# An OmpR/PhoB-type domain and a nanobody: notes on the modelled interface

The target is an OmpR/PhoB-type domain-containing protein from Burkholderiales.

Target sequence: MRLPPTEHRLLAVLVVNASKVRTTPELLRMVWGPNQADNTHYLRIYIGRLKHKLKENPAQPQYLITETCVGYRFELP

Starting nanobody, the first reference: EVQLVESGGGLVQPGGSLRLSCAASGSIDGVIYTAWYRQAPGKGRELVAGIVDGIETNYADSVKGRFTISRDNAKNTLYLQMNSLRPEDTAVYYCAFLIDDDDYYRIIPYWGQGTLVTVSS

Modelled complex:
């Protein structure tokens, strides 16, 4: 089963600017559109799904790095 | 399984040009992202250029206007045309593919082994 469209879009947004921190408001806007004030929990869920598919070690995250209270960035180690 | 083989590195004078190639073998259905990274001696690996979904490109600020990334889907080959080379471009260049492997419900990164580019008088 291919990556679902929302997961794909979230990953694409993160990888196109690898190593740069993308803020939570930026990610919400870029993935779900400009009127998405209530979707912060969706972002956490979808980040979690991507981490699972990347086989992240939760003790040592390598691909999807949470910047606490700011957002997320993608690394390709 | 996907294997990536880089070629085209070498020694070139400042202002010169090189074209790097990264040939992919194996099944590349589901490629999300293809990119060139580089690592200079004593430094971390950094993004040079990438293509998302075969369409959207991104370049590091230091290479914009000088480097062009492109992909030949028929040959499963990723290219980096490097023009107006400078000594600070000296590095080992690596290609990377990020692939949605539907059979295992995973996203798998693949790396080549690297090709050395030296820009020196």
């Amino acid at each position: 089963m291919r990556l679902p469209p929302t997961e794909h879009r979230l990953l694409a947004v993160l990888v196109v600017n690898a190593s740069k921190v993308r803020t939570t408001p930026e990610l919400l806007r870029m993935v779900w559109g400009p009127n998405q004030a209530d979707n912060t929990h969706y972002l956490r869920i979808y980040i979690g799904r991507l981490k699972h598919k990347l086989k992240e070690n939760p003790a040592q995250p390598q691909y999807l790095i949470t910047e606490t209270c700011v957002g997320y960035r993608f690394e390709l180690p | 399984e996907v294997q990536l083989v880089e070629s085209g590195g070498g020694l070139v004078q400042p202002g010169g040009s090189l074209r790097l190639s990264c040939a992919a073998s194996g099944s590349i259905d589901g490629v999300i992202y293809t990119a060139w990274y580089r690592q200079a001696p004593g430094k971390g690996r950094e993004l040079v250029a990438g293509i998302v979904d075969g369409i959207e490109t991104n370049y590091a600020d230091s290479v914009k206007g000088r480097f062009t990334i492109s992909r030949d889907n028929a040959k499963n080959t990723l290219y980096l045309q490097m023009n107006s080379l400078r000594p600070e471009d000296t590095a080992v260049y690596y290609c990377a593919f990020l692939i949605d492997d539907d059979d295992y419900y995973r996203i798998i990164p693949y790396w080549g082994q690297g090709t050395l580019v030296t820009v020196s008088s």

Every structure and every change in binding reported here is a computational model's prediction, not an observation.

## CDR1 and CDR2 facing the H8–V16 helix

If we introduce Y33E, what we will see is much looser predicted binding. In the reference, the binder's Y33, in CDR1, rests against the target's V15. With glutamate there, the model finds no pose it can trust, so the new contacts are unknown. A likely reason is that a charged side chain suits nonpolar V15 poorly. The reference stays as it is.

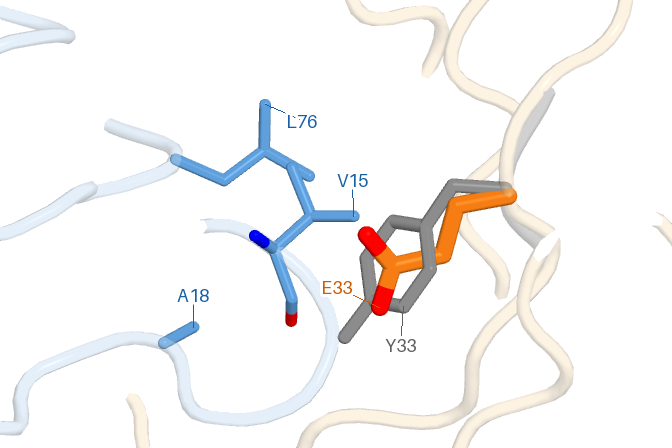
Close-up of Y33E laid onto the reference's pose, with the target's V15, A18 and L76; the old side chain is gray, the new one orange and the target's residues blue. Here and below, any dashes link polar atoms that lie close in one sampled model; some don't hold up in repeat predictions, and the text doesn't count them.

So here's the deal with the D53S variant: it is predicted to bind the target about as well as the reference. The binder's D53, in CDR2, hydrogen-bonds to the target's H8 and lies against it. S53 holds no lasting contact, and the binder's I32 also lets go of H8. The model seems to treat these H8 contacts as dispensable, at least when serine takes over. The mutation is not carried forward.

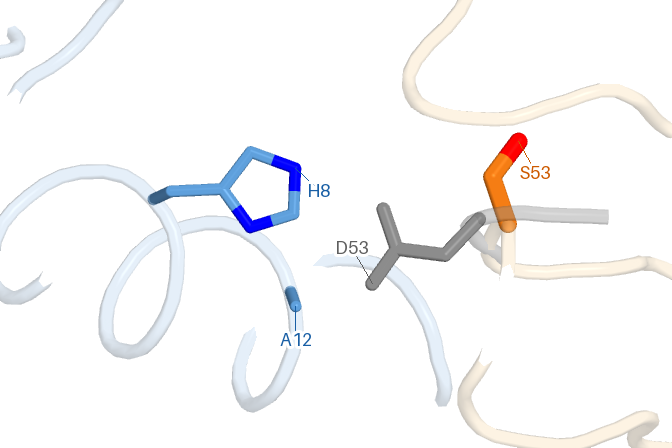
Close-up of D53S, with the target's H8 and A12.

## The M1–R2–L3 segment

In simulations of the complex with the target, the D102L variant is predicted to bind more favorably than the reference. The binder's D102, in CDR3, contacts the target's M1 and R2, pairs backbone to backbone with M1, and hydrogen-bonds through its side chain to the backbone of both residues. L102 gives up those hydrogen bonds but still lies against M1 and R2. The contacts alone do not show why giving up the bonds should help. D102L is carried forward into the new reference.

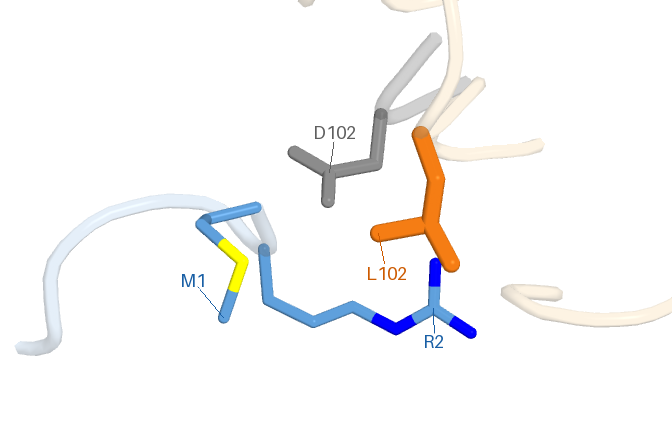
Close-up of D102L, with the target's M1 and R2.

D100K, compared with the reference, is predicted to reduce affinity for the target by a large margin. The binder's D100, also in CDR3, touches the target's R2 and hydrogen-bonds to it through its own backbone, while its side chain hydrogen-bonds to the backbone of L3. The lysine variant yields no dependable pose. Lysine replaces a negative charge with a positive one beside positively charged R2, which probably hurts. The reference keeps D100.

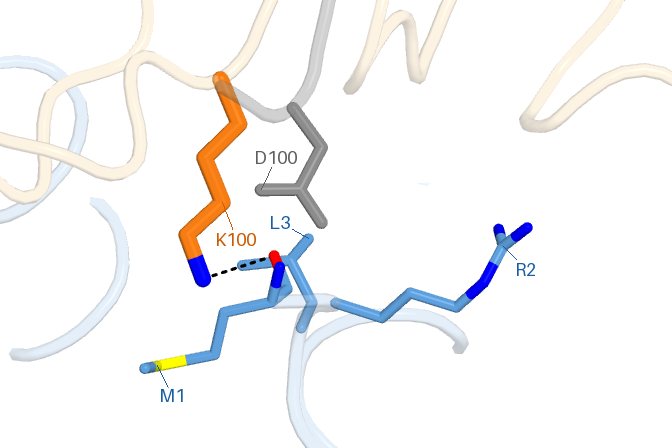
Close-up of D100K, with the target's M1, R2 and L3.

In terms of binding the target, D29G presumably makes the binder inferior to the reference, by a plain margin in the computed ranking. The binder's D29, in CDR1, forms a salt bridge with the target's R2. G29 has no side chain to replace it and makes no lasting contact. The binder's V52 also loses its hold on V15, so the contacts cannot say which loss matters more. D29 remains in the reference.

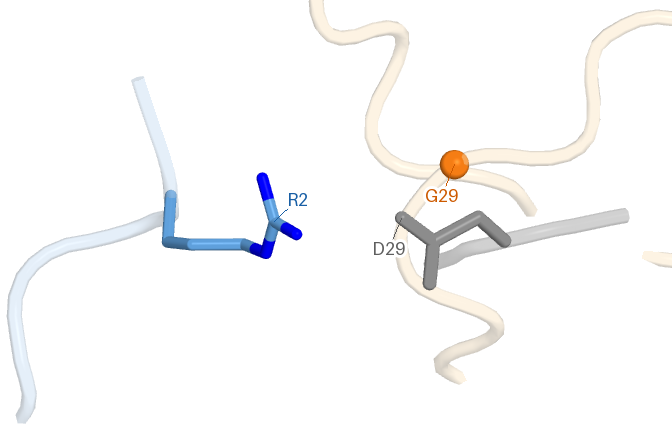
Close-up of D29G, with the target's R2.

If we introduce D100W, what we will see is much looser predicted binding. This is the same position that touches the target's R2 and L3 in the reference, and again no reliable pose emerges. Tryptophan is bulky and carries no charge to complement R2, so losing the aspartate's negative charge may be the shared problem with lysine. The reference is unchanged.

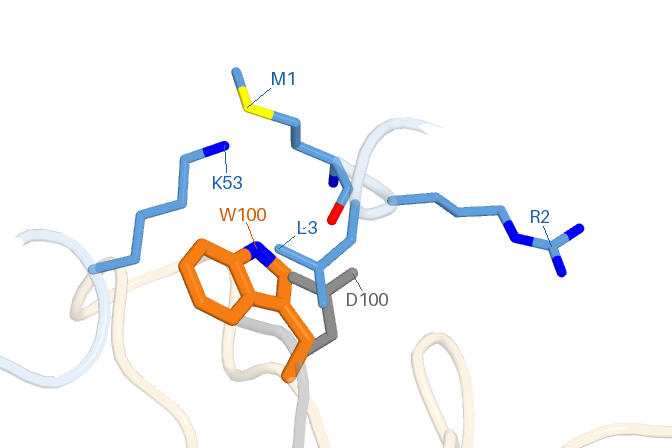
Close-up of D100W, with the target's M1, R2, L3 and K53.

So here's the deal with the D29F variant: it is predicted to bind the target about as well as the reference. F29 has no salt bridge with the target's R2 and only grazes it. Since glycine loses the same salt bridge and ranks worse, that bond alone does not explain the results here. Phenylalanine's bulk may compensate in part. The reference still carries D29.

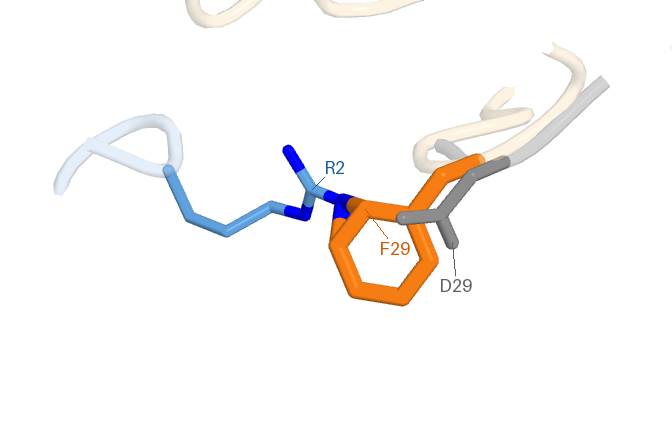
Close-up of D29F, with the target's R2.

## CDR2 over A12, V15 and V16

In simulations of the complex with the target, the V52I variant is predicted to bind far less favorably than the reference. The binder's V52 sits against the target's A12, V15 and V16, an entirely nonpolar set. Isoleucine is nonpolar too, but slightly larger, and the model reaches no convincing pose with it. One inference is that there is little spare room. V52 is kept.

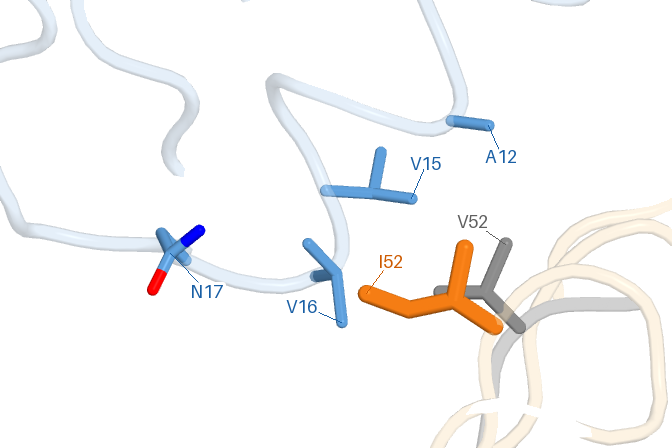
Close-up of V52I laid onto the reference's pose, with the target's A12, V15, V16 and N17.

E56A, compared with the reference, is predicted to reduce affinity for the target, by a plain margin. The binder's E56, in CDR2, has only a faint contact with the target's V16, and A56 has much the same. Elsewhere, the binder's I32 and D53 lose their contacts with H8. The D53S variant loses those too without a predicted penalty, so the contacts leave this result unexplained. E56 stays.

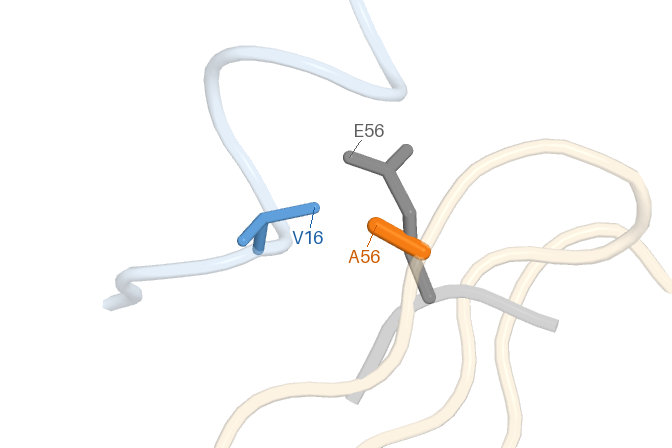
Close-up of E56A, with the target's V16.

In terms of binding the target, D53G presumably makes the binder inferior to the reference, again by a plain margin in the computed ranking. G53 makes no lasting contact with the target, and the binder's I32 gives up H8 as well. That is the same set of losses seen with serine, which holds level, so the contacts do not separate the two. Glycine does lack serine's small polar side chain, which may matter. The reference retains D53.

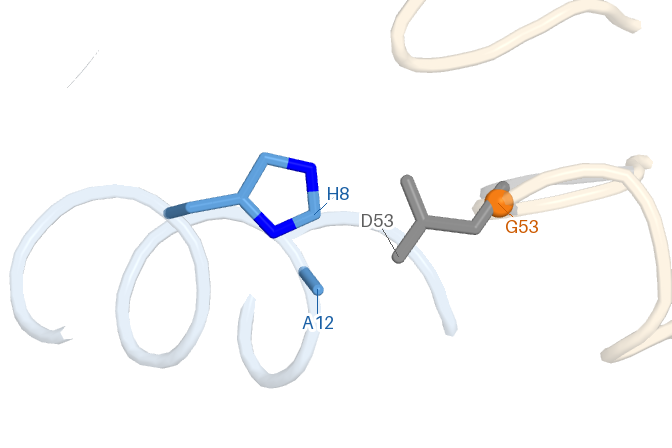
Close-up of D53G, with the target's H8 and A12.

## CDR3 between L3 and L76

If we introduce I107F, what we will see is much looser predicted binding. The binder's I107, in CDR3, touches the target's L3, L11, K53 and L54, and pairs backbone to backbone with K53. No trustworthy pose comes back with phenylalanine. Its larger, flat aromatic ring probably fits poorly where a compact, branched side chain sits. I107 is kept.

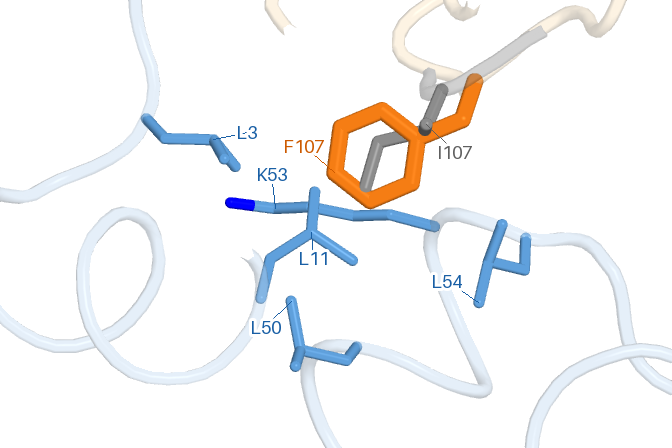
Close-up of I107F, with the target's L3, L11, L50, K53 and L54.

So here's the deal with the variant that combines L102Y, Y105D and P109Y: it is predicted to bind the target far worse than the reference. Before the change, the binder's L102 contacts the target's M1 and R2, Y105 contacts M1, and P109 contacts Y63 and L76. Afterwards the model offers no firm pose. Three mutations arrive together, so none can be singled out for the loss. All three are dropped.

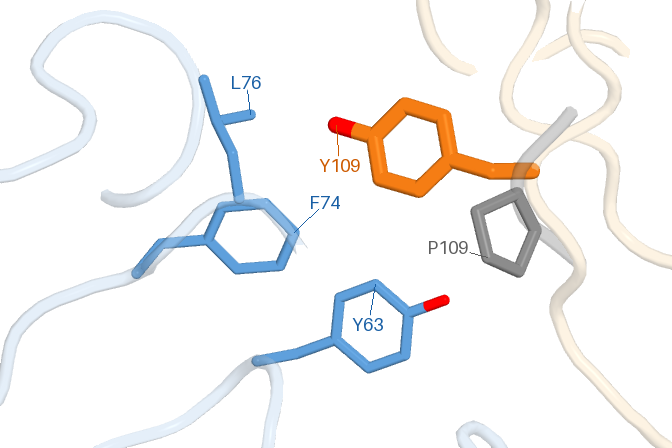
Close-up of P109Y, with the target's Y63, F74 and L76.

## Around V15, M1, V16 and K55

In simulations of the complex with the target, the Y33M variant is predicted to bind more favorably than the reference. M33 keeps the contact with the target's V15. The binder's D100 gains a contact with L3, while I32 loses H8. Methionine is nonpolar and flexible, which plausibly suits V15 better than tyrosine, with its polar hydroxyl. Y33M joins D102L in the new reference.

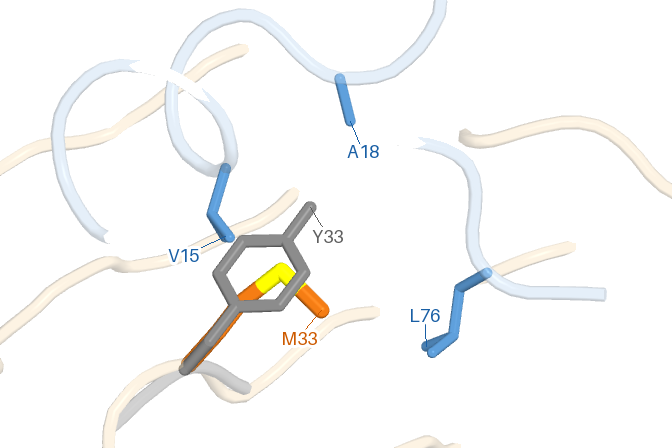
Close-up of Y33M, with the target's V15, A18 and L76.

Y105F, compared with the reference, is predicted to preserve affinity for the target. The binder's Y105 leans on the target's M1, whereas F105 scarcely reaches it. Meanwhile the binder's E56 makes a fuller contact with V16. Removing the hydroxyl appears to cost little, so it is probably not essential. The reference keeps Y105.

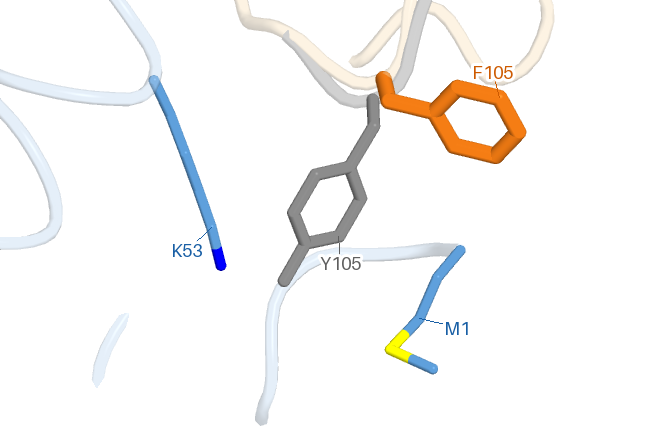
Close-up of Y105F, with the target's M1 and K53.

In terms of binding the target, D29W, E56Y and N58Y together presumably make the binder far inferior to the reference in the computed ranking. The binder's D29 has its salt bridge with the target's R2, E56 lightly touches V16, and N58 rests on V16 while its side chain hydrogen-bonds to that residue's backbone. The triple variant gives no pose worth relying on. Three large aromatic residues may crowd the surface, but the individual effects cannot be separated. None is carried forward.

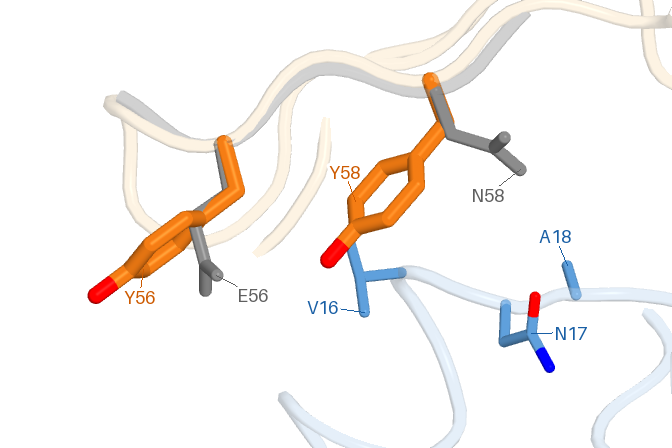
Close-up of N58Y and E56Y laid onto the reference's pose, with the target's V16, N17 and A18.

If we introduce R106G, what we will see is steady predicted binding. The binder's R106, in CDR3, lies against the target's K55, and G106 only skims K53 and K55. Arginine and lysine are both positively charged, so this contact probably contributes little. R106 nevertheless stays in the reference.

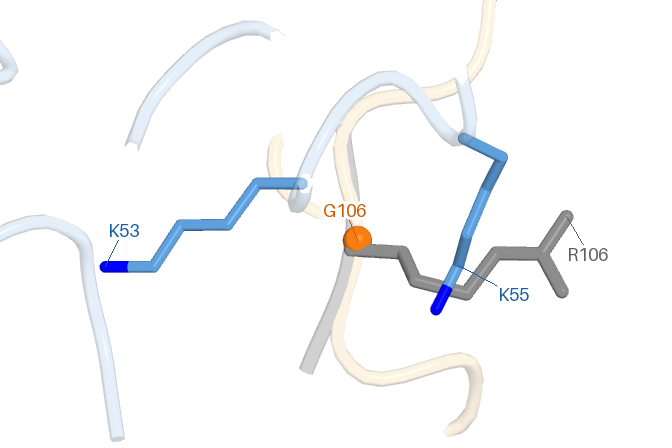
Close-up of R106G, with the target's K53 and K55.

## CDR3 and its neighbors at M1, R2 and L76

So here's the deal with the variant that combines D101Q, L102E and Y105E: it is predicted to bind the target better than the reference. E102 keeps the contacts with the target's M1 and R2, and adds a salt bridge with R2 and backbone pairing with M1. Q101 brushes R2, and E105 makes only slight contact with M1 and K53. The binder's framework R45 also gains a side-chain hydrogen bond to the backbone of P77. Opposite charges at E102 and R2 offer a plausible reason, though the gain belongs to the set. All three mutations enter the new reference.

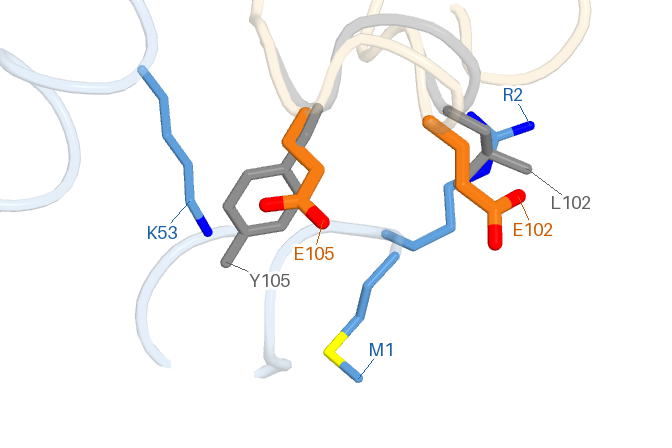
Close-up of L102E and Y105E, with the target's M1, R2 and K53.

In simulations of the complex with the target, the variant combining M33I, D53Q and P109L is predicted to bind far less favorably than the reference. The binder's M33 touches the target's V15, D53 hydrogen-bonds to H8, and P109 sits against Y63 and L76. With all three replaced, the modelled pose is too uncertain to read. The result cannot be assigned to any one of them, and the reference stands.

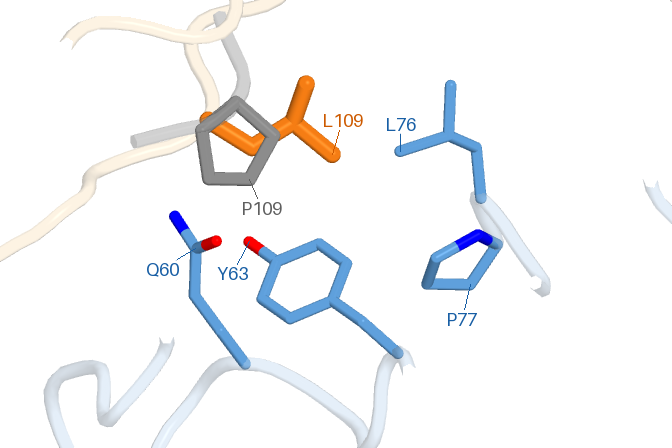
Close-up of P109L, with the target's Q60, Y63, L76 and P77.

I107L, compared with the reference, is predicted to reduce affinity for the target by a large margin. L107 keeps every contact of I107, with the target's L3, L11, K53 and L54, along with the backbone pairing to K53. The one listed loss is the binder's R45 hydrogen bond to P77, which hardly seems enough to explain so large a drop. Leucine branches at a different point from isoleucine, so side-chain shape may matter here. I107 remains.

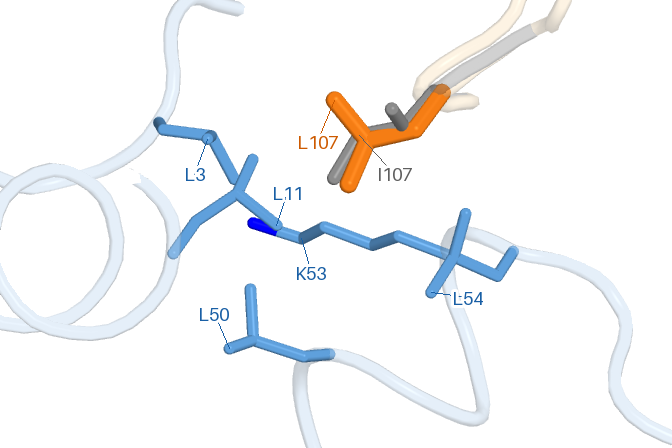
Close-up of I107L, with the target's L3, L11, L50, K53 and L54.

## The whole complex

The overall best is the last reference, which differs from the starting nanobody by Y33M, D101Q, D102E and Y105E. It is predicted to bind far better than the start, and the model has moderate confidence in its interface.

Final nanobody: EVQLVESGGGLVQPGGSLRLSCAASGSIDGVIMTAWYRQAPGKGRELVAGIVDGIETNYADSVKGRFTISRDNAKNTLYLQMNSLRPEDTAVYYCAFLIDQEDYERIIPYWGQGTLVTVSS

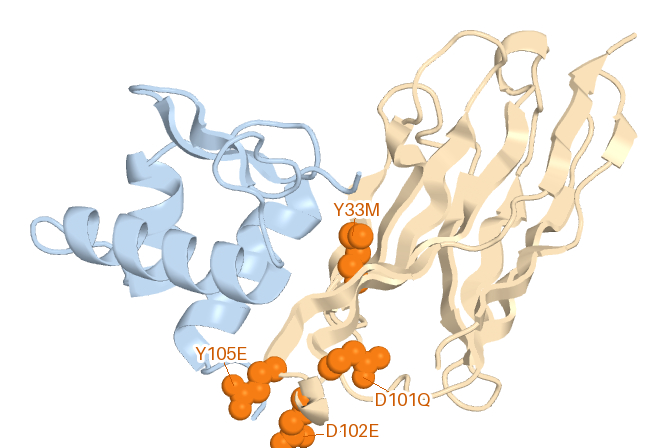
The whole final complex, with the target in pale blue, the binder in pale orange and the side chains that differ from the start as orange spheres.

## What this target wants from a binder

The predictions favor a compact nonpolar core. On the binder, I107 fills the site around the target's L3, L11, K53 and L54, and both phenylalanine and leucine fare far worse there. V52 covers A12, V15 and V16, where even isoleucine is predicted to be too much. At position 33, facing V15, methionine is preferred to tyrosine, and glutamate is strongly disfavored.

Around the target's R2, the lesson depends on the position. D100 should stay, since lysine and tryptophan both bring large predicted losses. At position 102, leucine improves on aspartate, and glutamate then appears in a set that improves further, so its own share is unproven. D29 tolerates phenylalanine but not glycine, which means its salt bridge is not strictly required.

Some positions are more forgiving. D53 accepts serine but not glycine, Y105 accepts phenylalanine, and R106 accepts glycine. E56 is better left alone than cut to alanine, though the contacts do not show why. Replacements at N58 and P109 appear only within losing combinations, so keeping both is a cautious choice and not an isolated lesson. Above all, the predictions advise against a charged side chain facing V15, a positive charge at position 100 beside R2, and reshaping the side chains at V52 or I107.